The target was the N-terminal domain of a bacterial protein annotated as resembling the lambda phage tail tube protein: MKGDKTKLLRGDGQDPEVFTEVAEIVEIGEITVSRESTSSKPTFDSADGYETVIPGAKKVEPFDLTLKWNSAAVVAGQLNDDFESDDLGNYQIHWPDALATKKQFSAFVTKVSLATPQTEDMTESFTFTVSGKITNVT

The starting design was an 89-residue minibinder: SREEFRAAFEAFLPYLERAMDRAERRGGKISENDRNFLFFVMPAMARMGEPEKAERIARLIRELIAAYDRGDPARGREIYARIREVAAQ

Predicted structure:
Amino acid sequence: MKGDKTKLLRGDGQDPEVFTEVAEIVEIGEITVSRESTSSKPTFDSADGYETVIPGAKKVEPFDLTLKWNSAAVVAGQLNDDFESDDLGNYQIHWPDALATKKQFSAFVTKVSLATPQTEDMTESFTFTVSGKITNVT
Amino acid sequence: SREEFRAAFEAFLPYLERAMDRAERRGGKISENDRNFLFFVMPAMARMGEPEKAERIARLIRELIAAYDRGDPARGREIYARIREVAAQ
């Protein structure tokens, strides 16, 4: 069984941190990890004037989560608070797959979109701008 | 159900107060993010079994936002107290 009842959890920032479910995820936007390069001016090591490149830092590109509203997610407004916050948040995604896959990341919420699909289900979409990498939770 | 509405409203009130606090700290107006959320949540709460109460609260939220738009946070706070009273009925 794939993708049914995928959940978003939000950390409380404490030590030890407690993660609480805040929403069911309807759609996960494409998650891309990238690495830019930095070019340098040709030097003695570039006899024909070709640029050389130095690999840059790895990053997770910003990605979107579209959340289905249920009574808990609707009224708490926690991700809307995170959009207003200057503090980095901690989040987990839990898949209901056979391996109980869990991923964790730290991010700012940098965009909020409200949508009513053609059906009656209400959704809200958030863009997460990740700091660092996405890790596995055991 | 009436119990679901009450629980939802108790979770909602702290958000509304934070939105008002943000407005007062940041130039006096309820932010676009906060007002969009407030208008988005009211139809969902109406479906929890108290549609007339949710509609009354939605009208009061519009008045609250308008008070902050006019630069009258004291009136906004009065309306907040009225919202709490309506919800407690």

The site on the target had a largely hydrophobic side, made of Trp69, Val75, Leu114 and Met122, and a polar helical side, made of Asn80, Asp81 and Glu84. The binder met it with two helices, placing aromatic rings across the middle and arginines against the acids. As we go, residues numbered 50 or below belong to the binder, and those from 69 upward to the target. Every structure and binding effect here was computed, not measured.

Let us begin with Y15V/R22Y/F37A/M48F. The binder's Tyr15 and Phe37 both lay against the target's Gly77 and Asn80, Arg22 formed a salt bridge with Asp81, and Met48 had no lasting contact. Together, the substitutions made predicted binding far weaker, and no reliable placement emerged. Losing two rings and a charge pair at once was probably too much, though we cannot apportion the blame.

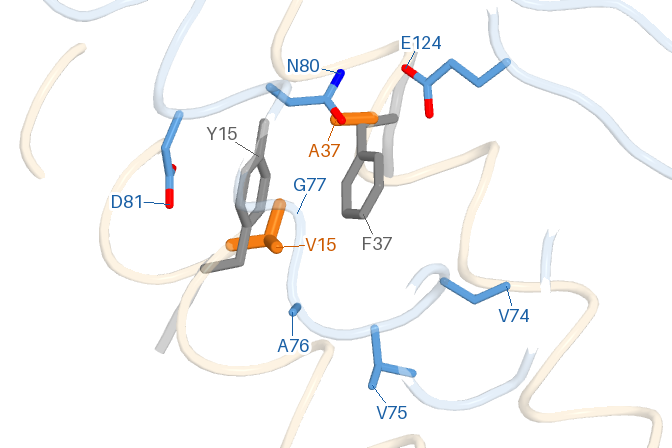
F37A and Y15V on the earlier design's pose near target Gly77, Asn80 and Asp81, with old side chains gray, new ones orange and target residues blue. Throughout, dashed lines are the polar contacts of just the one model drawn; some don't hold up in repeat predictions, and the text doesn't count them.

Next came A8D/P43Y. Ala8, on the first helix, only grazed Val75, and Pro43, on the second, made no steady contact. This variant's modelled engagement with the target intensified, and it became the working design. Asp8 now rested on Val75, and Tyr43 on Thr116 and Met122. Replacing a proline may also have steadied the helix, but either substitution could have contributed.

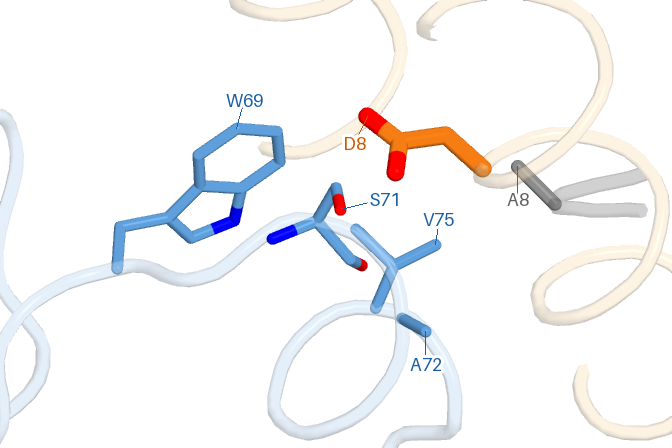
A8D beside target Ser71, Ala72 and Val75.

F37P replaced a ring that now touched Val75, Gly77, Asn80 and Glu124. The variant was predicted to be a far worse binder than the working design, and had no dependable pose. Proline lacks both the ring's reach and the backbone NH that a helix uses for hydrogen bonding, so packing and helix may have suffered together.

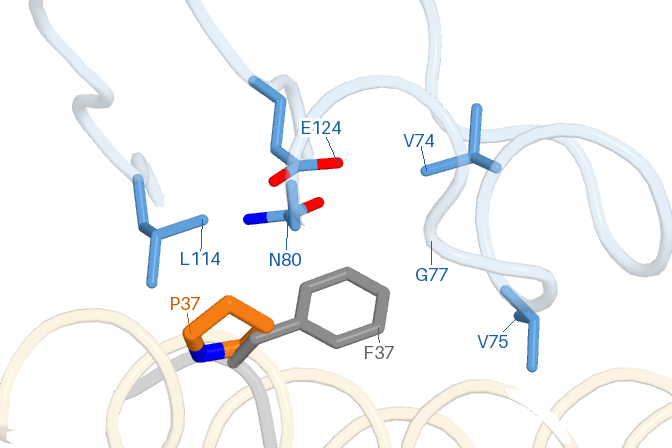
F37P on the earlier design's pose, near target Val75, Gly77 and Asn80.

F37L put a branched hydrophobic side chain in that same spot over Val75 and Gly77. Its predicted binding trailed that of the working design. Leu37 kept only Asn80, and the first helix lost contacts with Val75, Ala76 and Asp81. Glycine leaves the target's backbone exposed, and a flat ring probably covers such a surface better than leucine does.

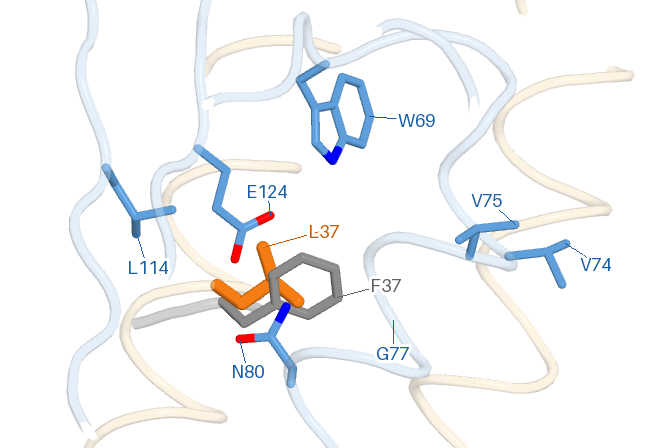
F37L among target Val75, Gly77, Asn80 and Glu124.

Y43L exchanged the tyrosine lying on Thr116 and Met122 for leucine. This made binding weaker in the prediction. Leu43 held Met122 but missed Thr116, and across the interface Arg18 lost its hydrogen bond to the Ala76 backbone. The tyrosine's longer reach seemed useful, suggesting that it had done more than simply remove a proline.

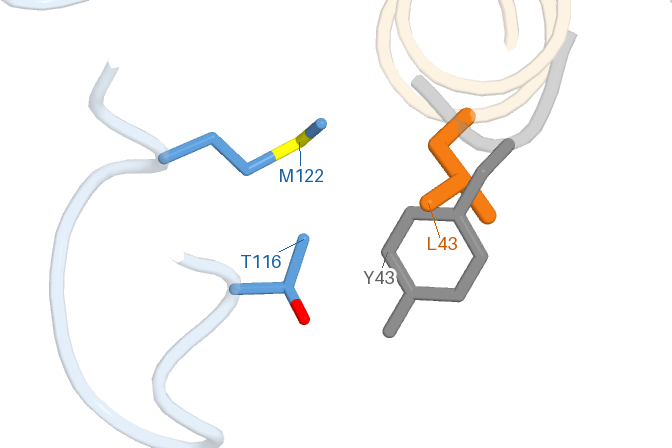
Y43L next to target Thr116 and Met122.

In R18T/M45H, one substitution removed the arginine that bonded to the Ala76 backbone and paired with Asp81, while the other replaced a methionine with no regular target contact. Predicted engagement faded sharply, leaving the binder without a convincing position. Threonine is short and uncharged, so it could hardly do both of the arginine's jobs, although His45 may have done harm too.

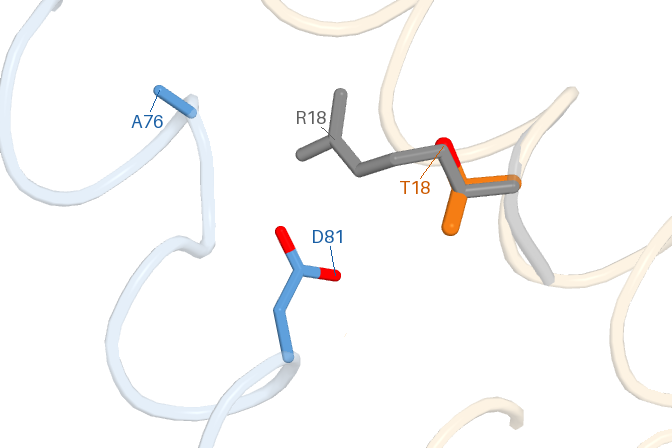
R18T on the earlier design's pose, facing target Ala76 and Asp81.

A44Y enlarged an alanine that touched Trp69 and Met122. The variant was a better predicted binder than the working design, and took its place. Tyr44 kept both partners and added Val75, while Asp8 gained a hydrogen bond to the Ala72 backbone. The ring apparently filled space on the hydrophobic side that a methyl group had left open.

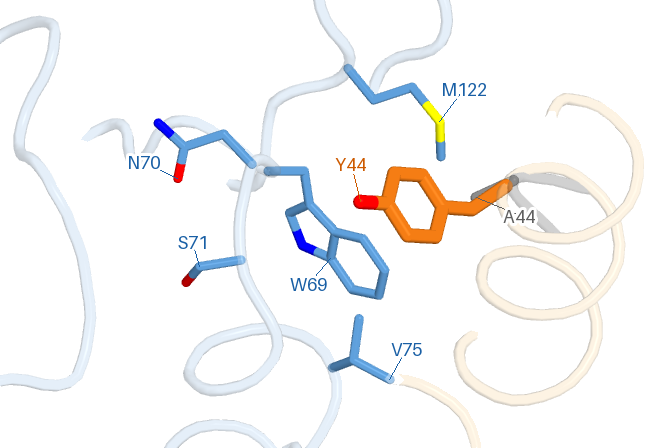
A44Y among target Trp69, Val75 and Met122.

Then came D8Y/N33A/F40L/M48R. Asp8 touched Ala72 and Val75, Asn33 hydrogen-bonded to Asn80 and Glu84, and Phe40 spread over Trp69, Leu114, Met122 and their neighbours; Met48 had no settled partner. Computed binding fell far behind that of the working design, and the binder shifted. Leu40 retained just Leu114, Tyr8 and Ala33 hardly reached the target, and Arg48 found no partner. Weakening both sides of the site at once plausibly explained the drop.

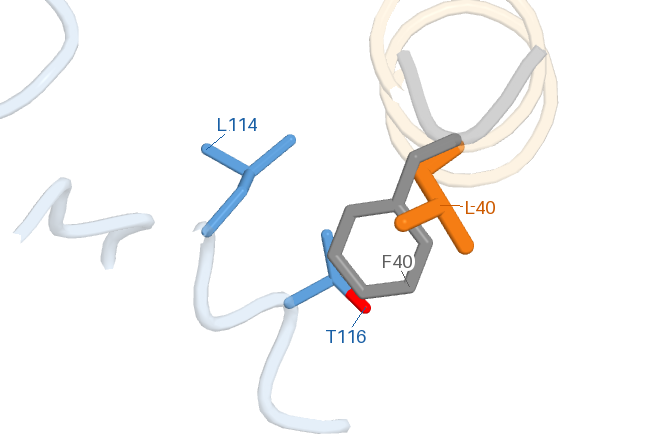
F40L near target Leu114 and Thr116, with the old binder laid onto the new pose.

F5L/D8A changed Phe5, which had no steady target contact, and turned Asp8, beside Ala72 and Val75, back into alanine. The pair made predicted binding weaker. Neither new residue held the target, and Ala11, Tyr15 and Arg18 each lost a contact with Ala72 or Ala76, despite some gains elsewhere. The first helix seemed less well seated, whether through losing the aspartate or through altered packing within the binder.

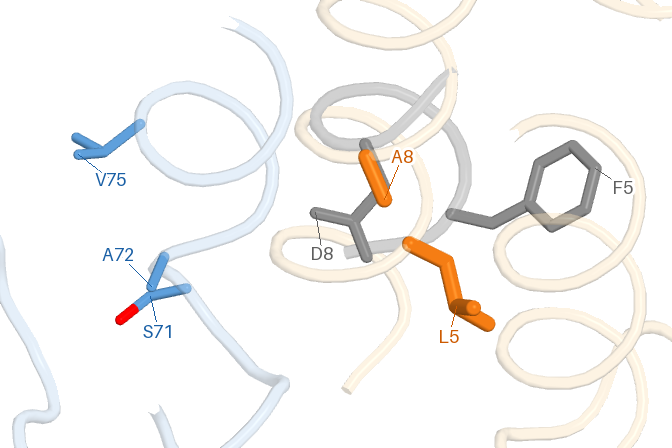
D8A and F5L, with target Ser71, Ala72 and Val75.

F37H offered a smaller, polar ring where phenylalanine touched Trp69, Val75, Gly77 and Asn80. The variant's modelled engagement faded. His37 formed hydrogen bonds with Asn80 and Glu124 but gave up Trp69 and Val75. In these surroundings, the new polar bonds apparently did not repay the lost hydrophobic packing.

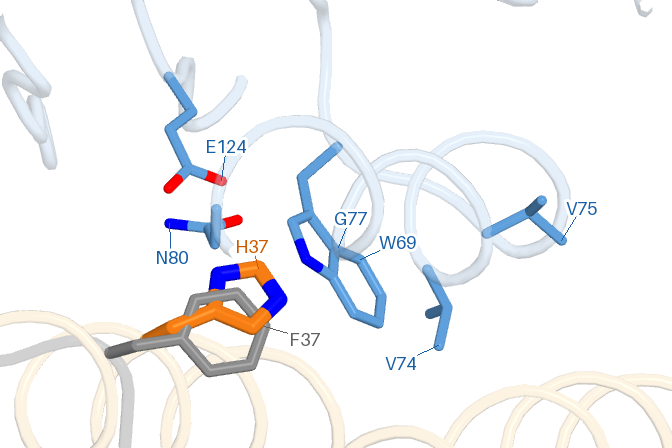
F37H among target Trp69, Val75, Asn80 and Glu124.

D8S/N36S shortened the aspartate at Ala72 and Val75, along with an asparagine that just brushed Leu114. The variant was predicted to be about as good a binder as the working design, which stayed in place. Ser8 kept Val75 without the bond to Ala72, and Ser36 still only brushed Leu114. So neither that bond nor the negative charge at position 8 looked essential.

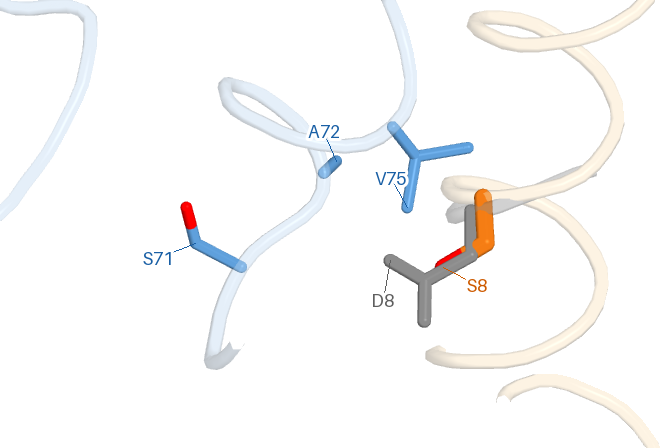
D8S beside target Ser71, Ala72 and Val75.

F40S/V41W moved bulk along the second helix, from the phenylalanine covering Trp69, Leu114 and Met122 to the valine against Trp69 and Val75. Predicted binding lagged far behind that of the working design, with no trustworthy pose. Serine probably left the hydrophobic patch uncovered, and tryptophan may have crowded its neighbours; the two effects could not be separated.

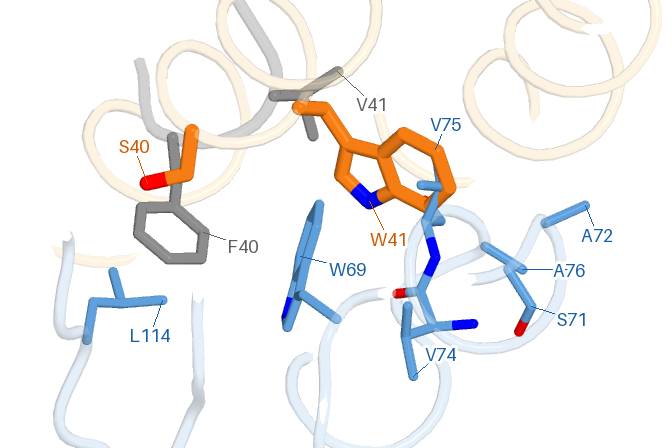
F40S and V41W on the earlier design's pose, near target Trp69, Val75 and Leu114.

F40W alone enlarged the ring on that patch, where Phe40 also reached Ala115, Thr116 and Thr123. It made computed binding weaker. Trp40 kept Trp69, Leu114, Thr116 and Met122 but lost Ala115 and Thr123. The bigger ring thus touched less of the target, perhaps because it could not settle as closely against the strands.

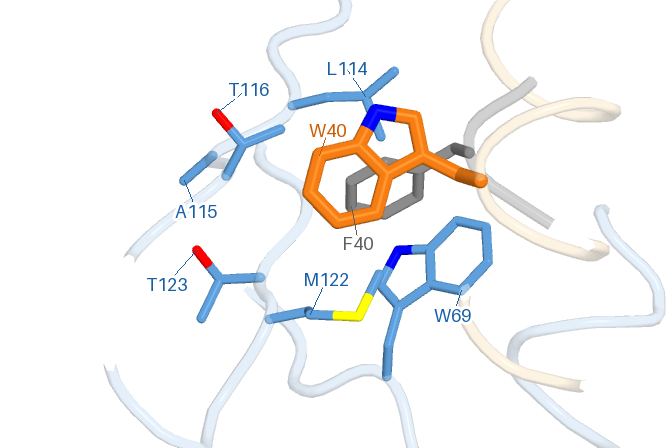
F40W against target Trp69, Leu114, Thr116 and Met122.

Next was A7R/D34S/Y44A/E50D. Ala7 skimmed Ala72, Asp34 sat near the like-charged Glu84, Tyr44 lay on Trp69, Val75 and Met122, and Glu50 had no stable contact. Predicted engagement fell away steeply. Ala44 no longer reached Val75, Ser34 scarcely met Glu84, Arg7 and Asp50 held nothing, and Asn33 lost its bond to the Asn80 backbone. Undoing the tyrosine likely cost something, but the other substitutions may have mattered as much or more.

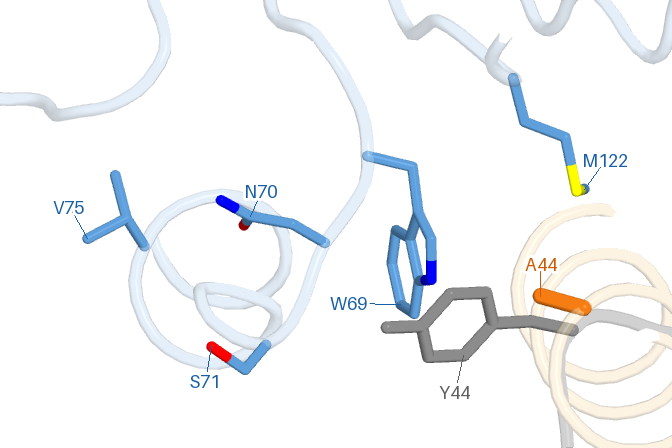
Y44A among target Trp69, Val75 and Met122.

F9Y/F37H/F40H/V41A changed Phe9, which lacked a steady target contact, and a cluster around Trp69: Phe37 also touched Val75, Gly77 and Asn80, Phe40 the strands, and Val41 Val75. This variant was a better binder than the working design in the prediction, and all its substitutions were carried forward.

His37 now kept the phenylalanine's partners while hydrogen-bonding to Asn80 and the Val75 backbone. His40 held Trp69, Leu114 and Met122, Ala41 held Trp69, and Tyr9 still had no partner. Recall that F37H had lost ground by itself. Smaller neighbours may have let it sit differently here, but we can only credit the combination.

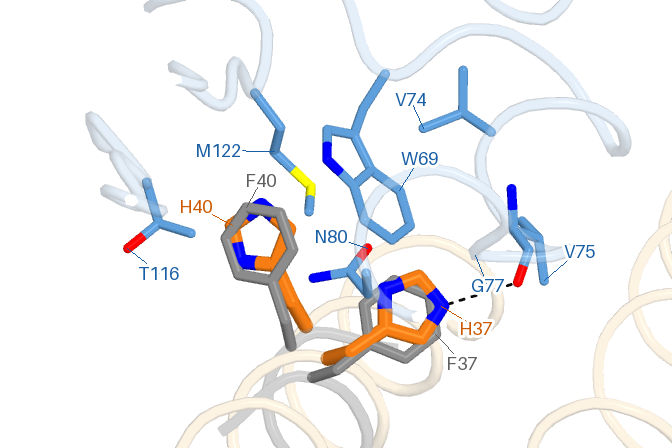
F37H and F40H among target Trp69, Val75, Asn80 and Met122.

D34Y/R47F put rings in place of the aspartate near Glu84 and an arginine that lay against Met122. Predicted binding trailed that of the working design by a wide margin, and no credible pose remained. Easing a repulsion and offering methionine an aromatic partner both sound reasonable, and the earlier contacts did not reveal which substitution caused the trouble.

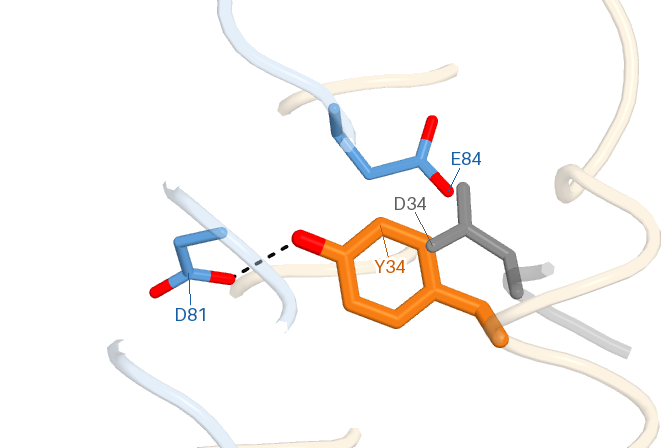
D34Y on the binder, near target Asp81 and Glu84.

D34S, on its own, removed the negative charge beside Glu84. It made predicted binding far weaker. Ser34 barely met Glu84, and over on the first helix, Ala11 and Phe12 lost their hold on Val75. The aspartate's own target contacts did not explain this. It may have helped organize the binder, perhaps through nearby arginines, which would fit the poor showing of both earlier variants that replaced it.

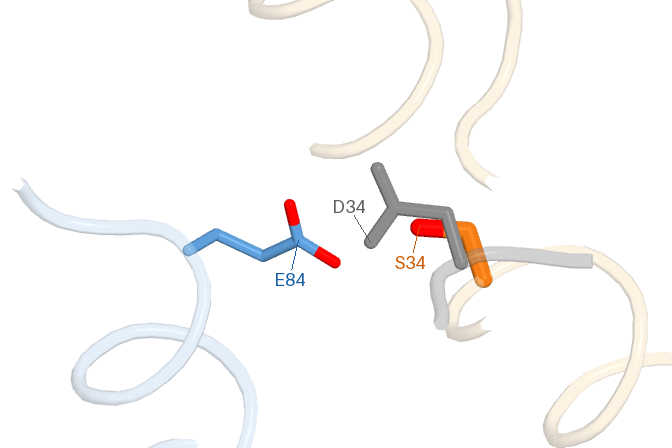
D34S opposite target Glu84.

D8W/F12Y enlarged two first-helix residues, both resting on Val75. The variant's modelled engagement faded. Tyr12 kept Val75, and Trp8 spread from Trp69 through Ala72 as well as onto Val75. However, Tyr44 lost its packing on Asn70 and its bond to the Ser71 backbone, gaining one to the Trp69 backbone, and Tyr15 lost Asp81. The tryptophan may have competed with Tyr44 for the same loop, though Tyr12 could share the blame.

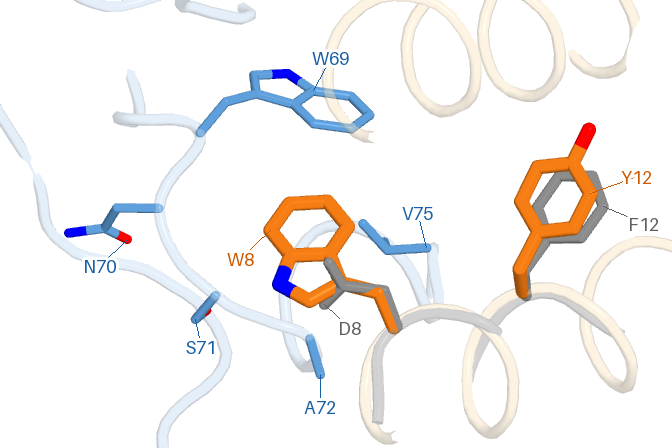
D8W and F12Y beside target Trp69, Asn70, Ser71, Ala72 and Val75.

The best design overall therefore carried A8D/F9Y/F37H/F40H/V41A/P43Y/A44Y. It was predicted to bind far better than the start, with a confidently modelled interface, and its sequence was: SREEFRADYEAFLPYLERAMDRAERRGGKISENDRNHLFHAMYYMARMGEPEKAERIARLIRELIAAYDRGDPARGREIYARIREVAAQ

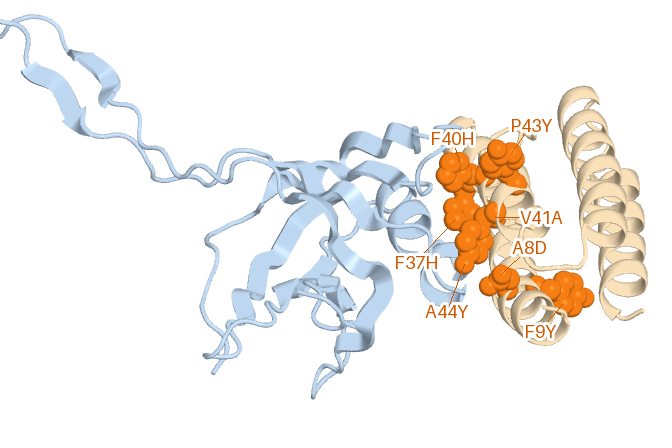
The final complex, with the target pale blue, the binder pale orange and side chains that differ from the start as orange spheres.

So what does this target want from a binder? On the hydrophobic side, the predictions favored rings of the right size. Tyrosine at binder position 44 spanned Trp69, Val75 and Met122 and bonded to the Asn70 and Ser71 backbone, while tyrosine at 43, over Met122, outdid leucine. Positions 37 and 40 suited phenylalanines, or histidines when introduced together with Ala41 and Tyr9. Position 8, by Val75, accommodated a small polar residue such as aspartate or serine.

On the polar side, the favored designs all kept Tyr15 across Gly77 and Asn80, arginines at 18, 22 and 26 against Asp81 and Glu84, and hydrogen bonds from Ser31 and Asn33, although none of these was tested alone. They also kept Asp34, however awkward its charge looked.

The predictions argued against proline or leucine at 37, histidine there on its own, tryptophan at 40 and serine at 34, and, less directly, against bulky rings at 8 and 41. Above all, they favored side chains that fitted alongside their neighbours, since extra bulk or an extra hydrogen bond did not help reliably.